The target is an HxlR family transcriptional regulator from Hyphomicrobiales.

Target sequence: MTSPPRSLCPIALALDLFGDAWSLLIVRDLMFKGICSFNGFLAAGEGIATNVLTDRLVKLEQAGIITKARDGQDGRRFVYRLTAKGAELAPVLVSMVLWSAKHTPTDAPRDMVAAMAVDPQSFAMQVIRRVAADEAGPARH

Starting minibinder sequence: MLSFEELFRRLWRRLRAEAGGDDDDEDEAVRRLVRRHFGPRALEDYDYSARRLAGYSAAARRRARFNWLQWYAFIASDNAVELLRRILR

In silico complex, binder last:
Amino acid sequence: MTSPPRSLCPIALALDLFGDAWSLLIVRDLMFKGICSFNGFLAAGEGIATNVLTDRLVKLEQAGIITKARDGQDGRRFVYRLTAKGAELAPVLVSMVLWSAKHTPTDAPRDMVAAMAVDPQSFAMQVIRRVAADEAGPARH
Amino acid sequence: MLSFEELFRRLWRRLRAEAGGDDDDEDEAVRRLVRRHFGPRALEDYDYSARRLAGYSAAARRRARFNWLQWYAFIASDNAVELLRRILR
């Protein structure tokens, strides 16, 4: 059962989905780090507990931000992917990177941050297009 | 066919094995890889990040090396999977 929204403010609605410490990091991992497995998210080094990760992945899937499919090599494992809706979070993540990198040291490559800063919208659109192309080609063998 | 995640996990295991569990040796292993496969500009980028995090714990520095390398390999390359295959060869 989904809870009713506390408010229809667009920022509040966004926070209902990813206003916790983990949801946007999972999106980051899918979008920018090539991580697509449960164990990959755990190993990302952010310290997320197993039950929390499970809950967040379920929430993100129910919100239409990610999908999962069974791994073709190991049917007990899932492969996670961003949806088109999820990929549209790219401008949000780009803005967060730029704000954070301006105000504190980060481990993000400087060249990447600089490319984002030159044209954040263009960078985000390229990310969105890459995700769309990946969905069109998952059946390669 | 191995995903980027699987190939990167193999690369990271190799780097850690070369380092033998020592933080300074791990930093050097990453620097050698970056210089060899990404070039001196990428090495300067890595060094900038590593220097700014020098005061953090060894665990935090390891996470930062992992994150930097994964970001760089995945985002900076037009074909990240092929890049990792070449490196692991």
């Amino acid at each position: 059962m989904t809870s009713p929204p506390r408010s229809l403010c667009p920022i509040a609605l966004a926070l209902d989905l990813f206003g916790d410490a983990w949801s946007l990091l999972i999106v980051r991992d899918l979008m920018f780090k090539g991580i697509c497995s449960f164990n990959g998210f755990l190993a990302a080094g952010e310290g997320i507990a197993t039950n929390v990760l499970t809950d967040r992945l379920v929430k993100l899937e129910q919100a239409g931000i990610i999908t999962k499919a069974r791994d073709g090599q190991d049917g007990r494992r899932f492969v996670y992917r961003l949806t088109a809706k999820g990929a549209e979070l790219a401008p949000v993540l780009v803005s967060m990177v730029l704000w954070s990198a301006k105000h504190t040291p980060t481990d993000a490559p400087r060249d990447m941050v600089a490319a984002m800063a030159v044209d954040p919208q263009s960078f985000a659109m390229q990310v969105i297009r890459r995700v769309a192309a990946d969905e069109a080609g998952p059946a390669r063998h | 066919m191995l995903s980027f995640e699987e190939l990167f996990r193999r690369l990271w295991r190799r780097l850690r094995a070369e380092a033998g569990g020592d933080d300074d040796d791990e930093d050097e292993a990453v620097r050698r890889l970056v210089r060899r496969h990404f070039g001196p500009r990428a090495l300067e980028d890595y060094d900038y990040s590593a220097r700014r995090l020098a005061g953090y714990s060894a665990a935090a520095r390891r996470r930062a090396r992992f994150n930097w390398l994964q970001w760089y390999a995945f985002i900076a390359s037009d074909n990240a999977v092929e890049l990792l295959r070449r490196i692991l060869r």

All structures and binding effects described here are computed predictions, not measurements.

The first variant makes the swap E5N in helix 1 of the binder. E5 rests against target I35 and hydrogen-bonds to the backbone of C36 and S37 and to the S37 side chain. The mutant is predicted to bind less avidly than the starting design, which remains the running best. No reliable bound arrangement emerges, but a neutral amide may be a poorer partner than a carboxylate for this loop's hydrogen-bond donors.

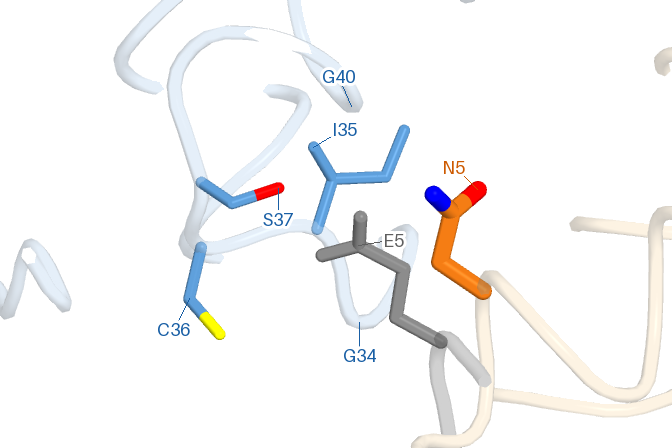
E5N near target G34, I35, C36 and S37, with the old side chain gray, the new one orange and target residues blue. Each close-up shows one of several predicted models, with close polar atoms joined by dashes; the description keeps to bonds found in a majority of the models.

F66R replaces a phenylalanine in helix 4 that has no lasting contact with the target. Introduced into this binder, it is a predicted improvement for binding, and it is kept. R66 only grazes target A43, while binder W71 gains contact with target A108. Arginine may suit the solvent-facing rim better than an aromatic ring does, though the contacts explain little.

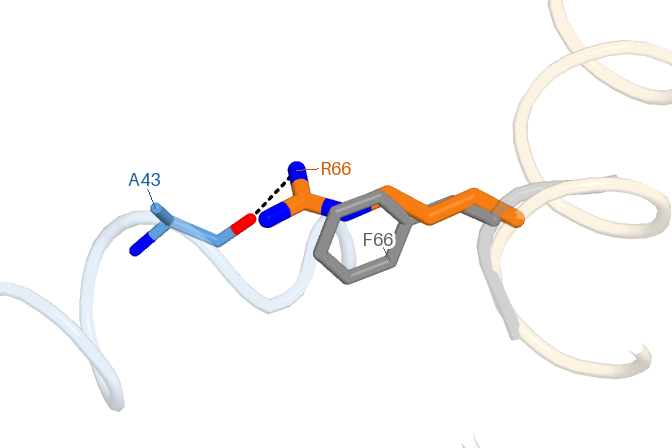
F66R beside target A43.

A60R and V81A come together. Binder A60 makes no steady contact, and V81 just brushes target R140. Per the model, binding moves neither appreciably up nor down, and the pair is left out. Neither new side chain engages the target, which probably explains the indifference, although binder S77 gains a backbone hydrogen bond to target R130 and binder N67 loses its packing on target D107.

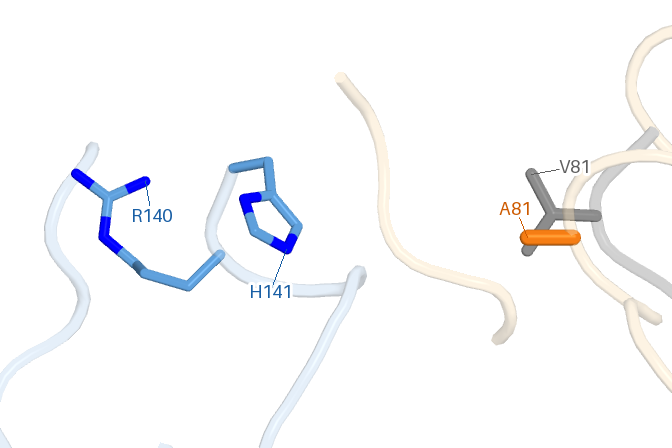
V81A with target R140 and H141.

The next variant combines S3T, at a loop serine with no regular partner, and E5D, at the glutamate that holds target I35 to S37. Modelled in complex with the target, it is seemingly a stronger binder and becomes the running best. T3 and D5 both pack against target C36, and D5 keeps the glutamate's hydrogen bonds while adding a backbone bond to target G34. Binder R9 now bonds to target S37. The shorter acid may draw helix 1 closer, but this variant cannot divide the credit between the swaps.

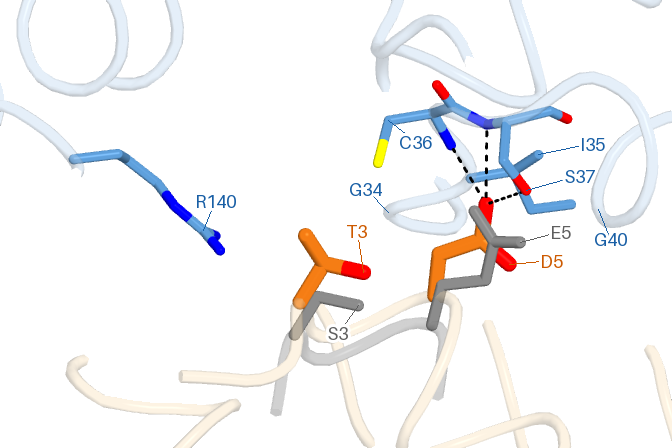
S3T and E5D with target G34, I35, C36 and S37.

R66D reverses the charge of an arginine that by now lies against target A43 and hydrogen-bonds to its backbone. The computed verdict is detrimental, so arginine stays. D66 finds no partner, and binder D5 loses its bonds to the target backbone at G34, C36 and S37. Aspartate is short and cannot donate to a backbone carbonyl, and losing that tether may unsettle helix 1 as well.

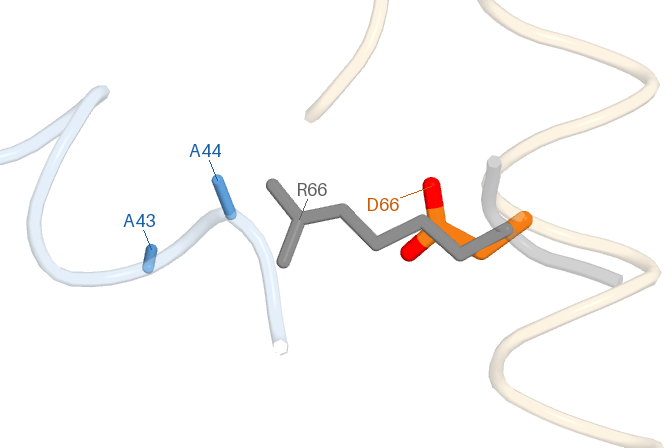
R66D near target A43 and A44.

Y72W enlarges a helix 4 ring that sits on target P109. We would expect binding on par with the running best's, and tyrosine is retained. W72 sits on the same proline, while binder W71 loses touch with target A108. Either aromatic face appears to serve the proline adequately.

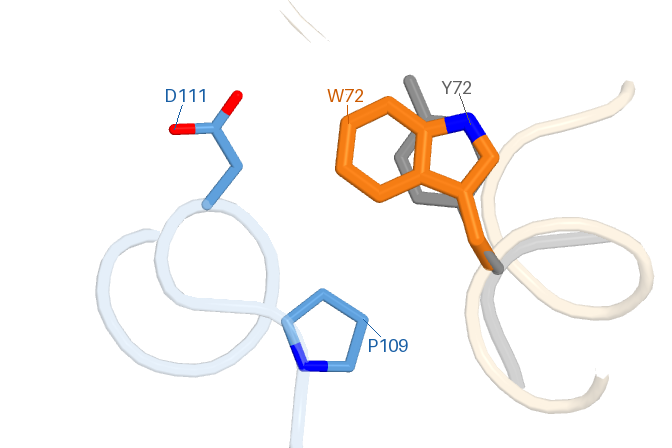
Y72W with target P109 and D111.

D5S and Q70M alter both the aspartate bound to target G34 through S37 and a helix 4 glutamine that packs against target K33 and I35 and bonds to the K33 backbone. The double mutant is predicted to bind far less avidly than the running best and is discarded. Its placement on the target is too uncertain for contacts to be read. Lost hydrogen bonding is a plausible cause, at either position or both.

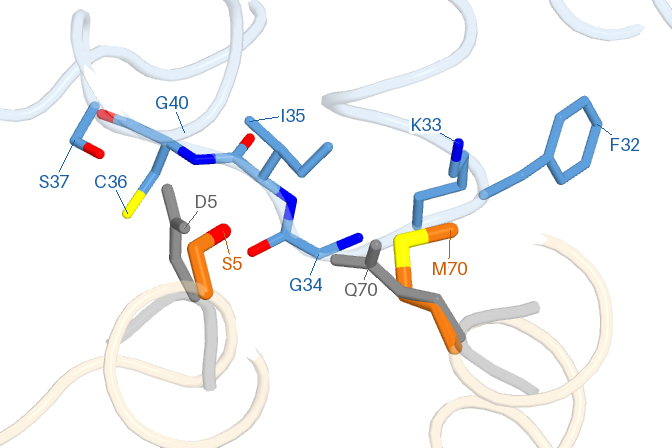
D5S and Q70M laid onto the earlier design's pose, near target F32 through S37.

D5E lengthens the acid at the same target loop, and it comes with L53I, at a helix 3 leucine touching target D107. Together they are a predicted setback for binding, and neither is kept. E5 still bonds to target C36 and S37 but lacks the G34 bond and the packing on C36, while I53 loses contact with D107. Either change could account for the result.

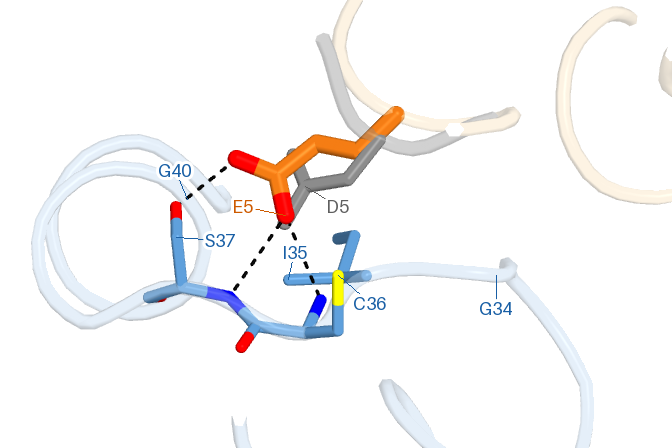
D5E with target G34, I35, C36 and S37.

Q70D puts an acid in place of the glutamine that lies on target K33 and I35. Per the model, binding moves downward, so glutamine stays. D70 still touches K33, but gives up the backbone hydrogen bond and the I35 contact without forming a salt bridge. Reach and an amide donor seem to matter more here than a charge opposite to the lysine's.

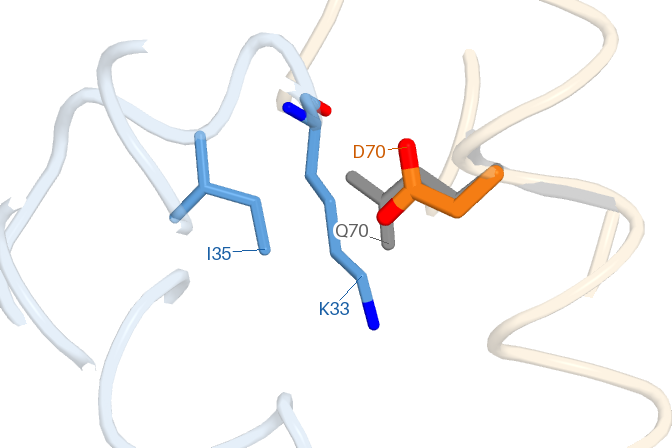
Q70D beside target K33 and I35.

W71V is paired with V81A. Binder W71, in helix 4, spreads over target R28, F32, K33, A108, P109 and M112, whereas V81 now has no steady contact. As modelled, the variant is seemingly a stronger binder, and both swaps are carried forward. V71 retains only K33, P109 and M112, A81 remains unengaged, and binder L53 gains target P105. A compact side chain may let the helices seat more comfortably. The earlier neutral variant containing V81A points toward W71V as the cause, but does not isolate it.

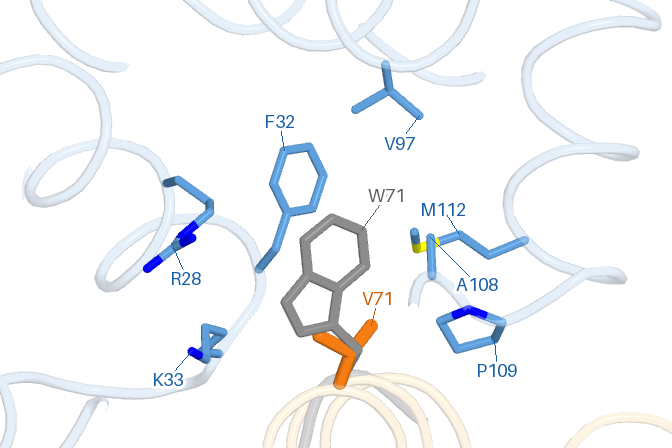
W71V among target R28, F32, K33, A108, P109 and M112.

N67D adds a charge to a helix 4 residue that hydrogen-bonds to both K33 and D107 of the target. The predicted verdict is detrimental, and the swap is dropped. D67 forms a salt bridge with K33, but loses D107 and lies close to target E46. A neutral amide, able to donate and accept, probably fits these mixed charges better than an acid does.

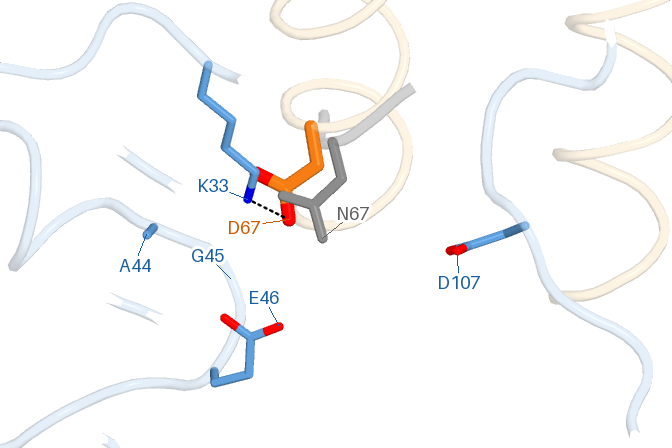
N67D with target K33, E46 and D107.

D5S, now alone, replaces the carboxylate bonded to target C36 and S37 with a hydroxyl. We would expect binding to be much weaker than the running best's, so aspartate stays. S5 keeps only the contact with target I35, and binder T3 and R9 lose their holds on C36 and S37 respectively. Serine apparently cannot satisfy the loop, and this swap could have sufficed to undermine the earlier pairing with Q70M.

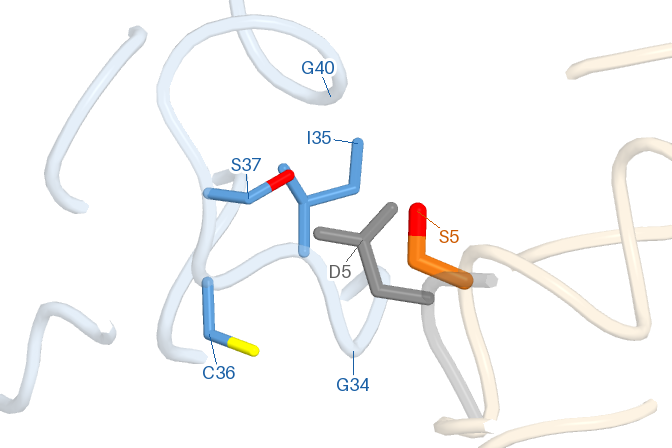
D5S near target I35, C36 and S37.

F4M exchanges a helix 1 ring, lying over target K33 and G34, for a flexible chain. The mutant is predicted to bind far less avidly than the running best and is set aside. M4 touches only G34. Contacts shift elsewhere too, with binder R9 leaving target N39 and G40 and binder R41 losing its salt bridge to target D111. A flat, rigid ring likely covers the backbone around a glycine better than methionine can.

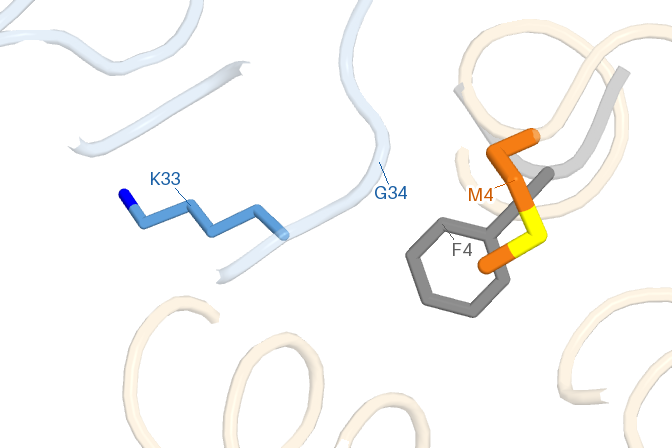
F4M beside target K33 and G34.

M1F changes the binder's N-terminal residue, which has no persistent target contact. In this binder it is computed to be a neutral change, and it is not adopted. F1 reaches H141, the target's C-terminal residue, but a contact between presumably mobile chain ends may be worth little.

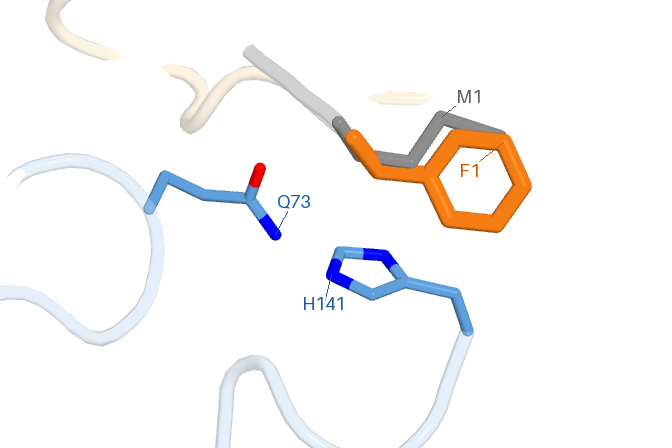
M1F with target Q73 and H141.

Y56L and I75E are made together. Binder Y56, in a loop, skims target T104 and P105, and I75, in helix 4, packs against target M112. Per the model, binding moves sharply downward, and the running best stands. No dependable pose is found. Pressing a carboxylate against a nonpolar patch is the likelier cause, though Y56L may contribute.

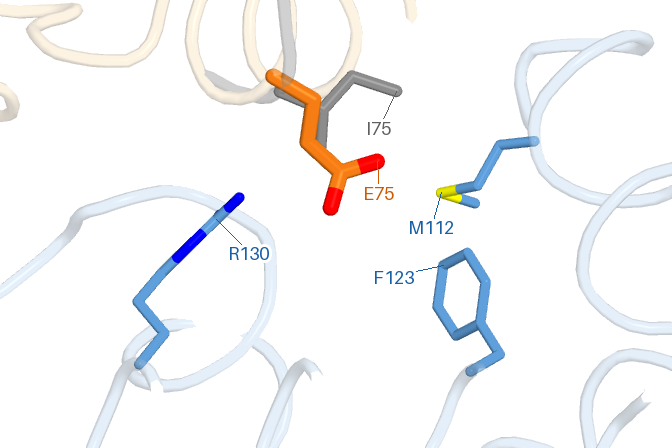
I75E laid onto the earlier design's pose, with target M112, F123 and R130.

D5E by itself adds a methylene to the acid that grips target I35 to S37. The modelled variant is seemingly a weaker binder and is not kept. E5 preserves the aspartate's contacts, but binder R9 loses target S37, N39 and G40. The longer acid may hold helix 1 farther out, so that a neighbour bears the cost.

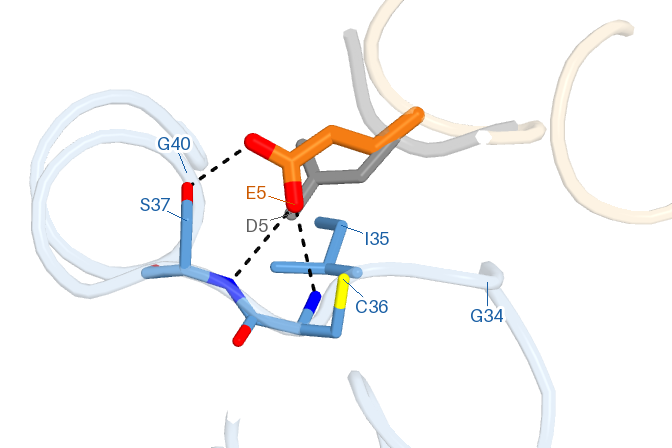
D5E near target I35, C36, S37 and G40.

S49T adds a methyl group to a helix 3 serine in glancing contact with target T106 and D107. The computed verdict is beneficial, and the swap joins the running best. T49 packs against D107, and binder S77 gains a backbone hydrogen bond to target R130. The methyl probably fills a small gap while the hydroxyl keeps the site polar.

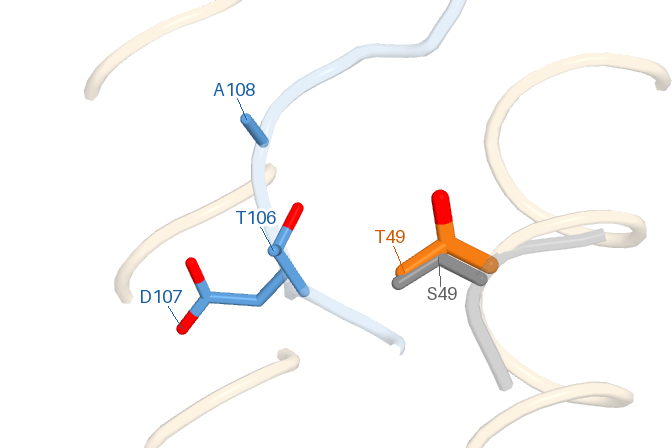
S49T with target T106, D107 and A108.

D5T places a branched alcohol where aspartate touches target I35 and bonds to C36 and S37. We would expect binding to be far weaker than the running best's, and the swap is rejected. T5 trades those contacts for a hydrogen bond to the backbone of target G34, while binder T3, R9 and R66 also lose contacts. As with serine, a hydroxyl seems no substitute for the carboxylate.

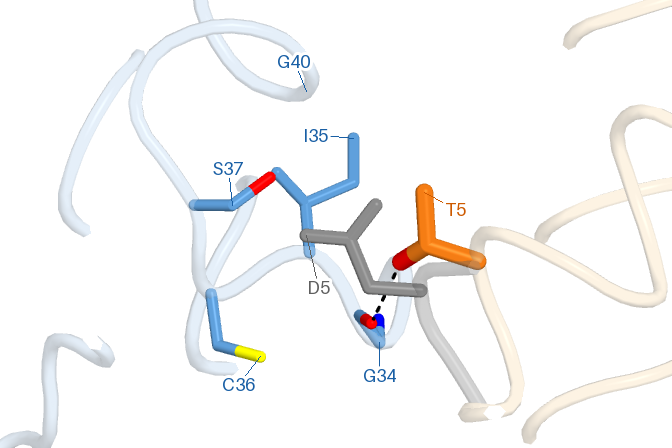
D5T with target G34, I35, C36 and S37.

F74Y adds a hydroxyl to a helix 4 ring that packs against target F32, K33, G34 and R130. The mutant is predicted to bind about as the running best does, and phenylalanine stays. Y74 keeps the same packing, though the backbone hydrogen bond to R130 is lost. The shared ring appears to do most of the work.

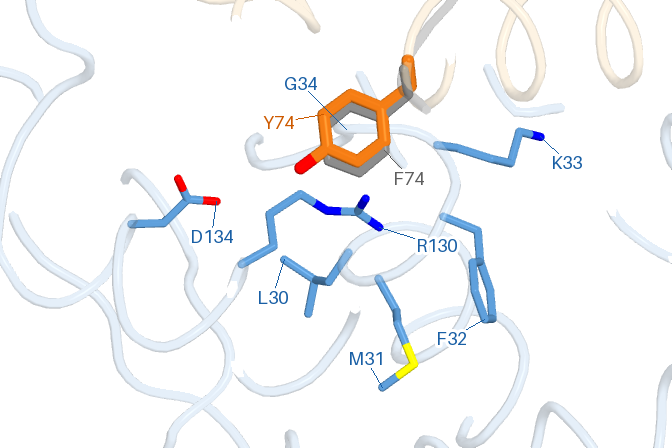
F74Y among target F32, K33, G34 and R130.

The best design overall carries S3T, E5D, S49T, F66R, W71V and V81A. It is predicted to bind far better than the starting design, with a confidently modelled interface.

Final sequence: MLTFDELFRRLWRRLRAEAGGDDDDEDEAVRRLVRRHFGPRALEDYDYTARRLAGYSAAARRRARRNWLQVYAFIASDNAAELLRRILR

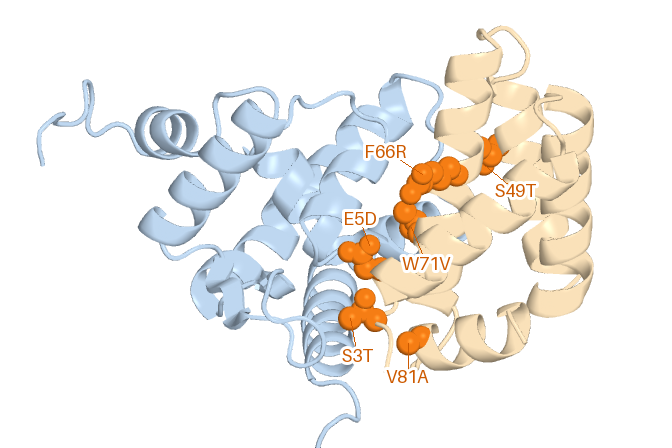
The whole final complex, with the target pale blue, the binder pale orange and side chains that differ from the start as orange spheres.

The predictions favor a binder that holds the target at both K33 to S37 and P105 to M112. At the first stretch, binder position 5 needs a short carboxylate: aspartate does best, glutamate and asparagine less well, and serine and threonine far worse. Around it, the favored binder residues are an aromatic ring at 4, phenylalanine or tyrosine at 74 and glutamine at 70, with arginine at 66 reaching toward target A43. Threonine fits at 3, though its separate effect is untested.

Between the stretches, the predictions favor neutral asparagine at binder position 67 and, in company with A81, compact valine at 71. Along the second, they favor threonine at 49 against target D107, accept tyrosine or tryptophan at 72 over target P109, and suggest keeping 75 nonpolar against target M112. The changes to avoid are removing the carboxylate at 5, replacing the ring at 4 with a flexible chain, and introducing acids at 66, 67, 70 and probably 75, even where a nearby target lysine seems to invite one.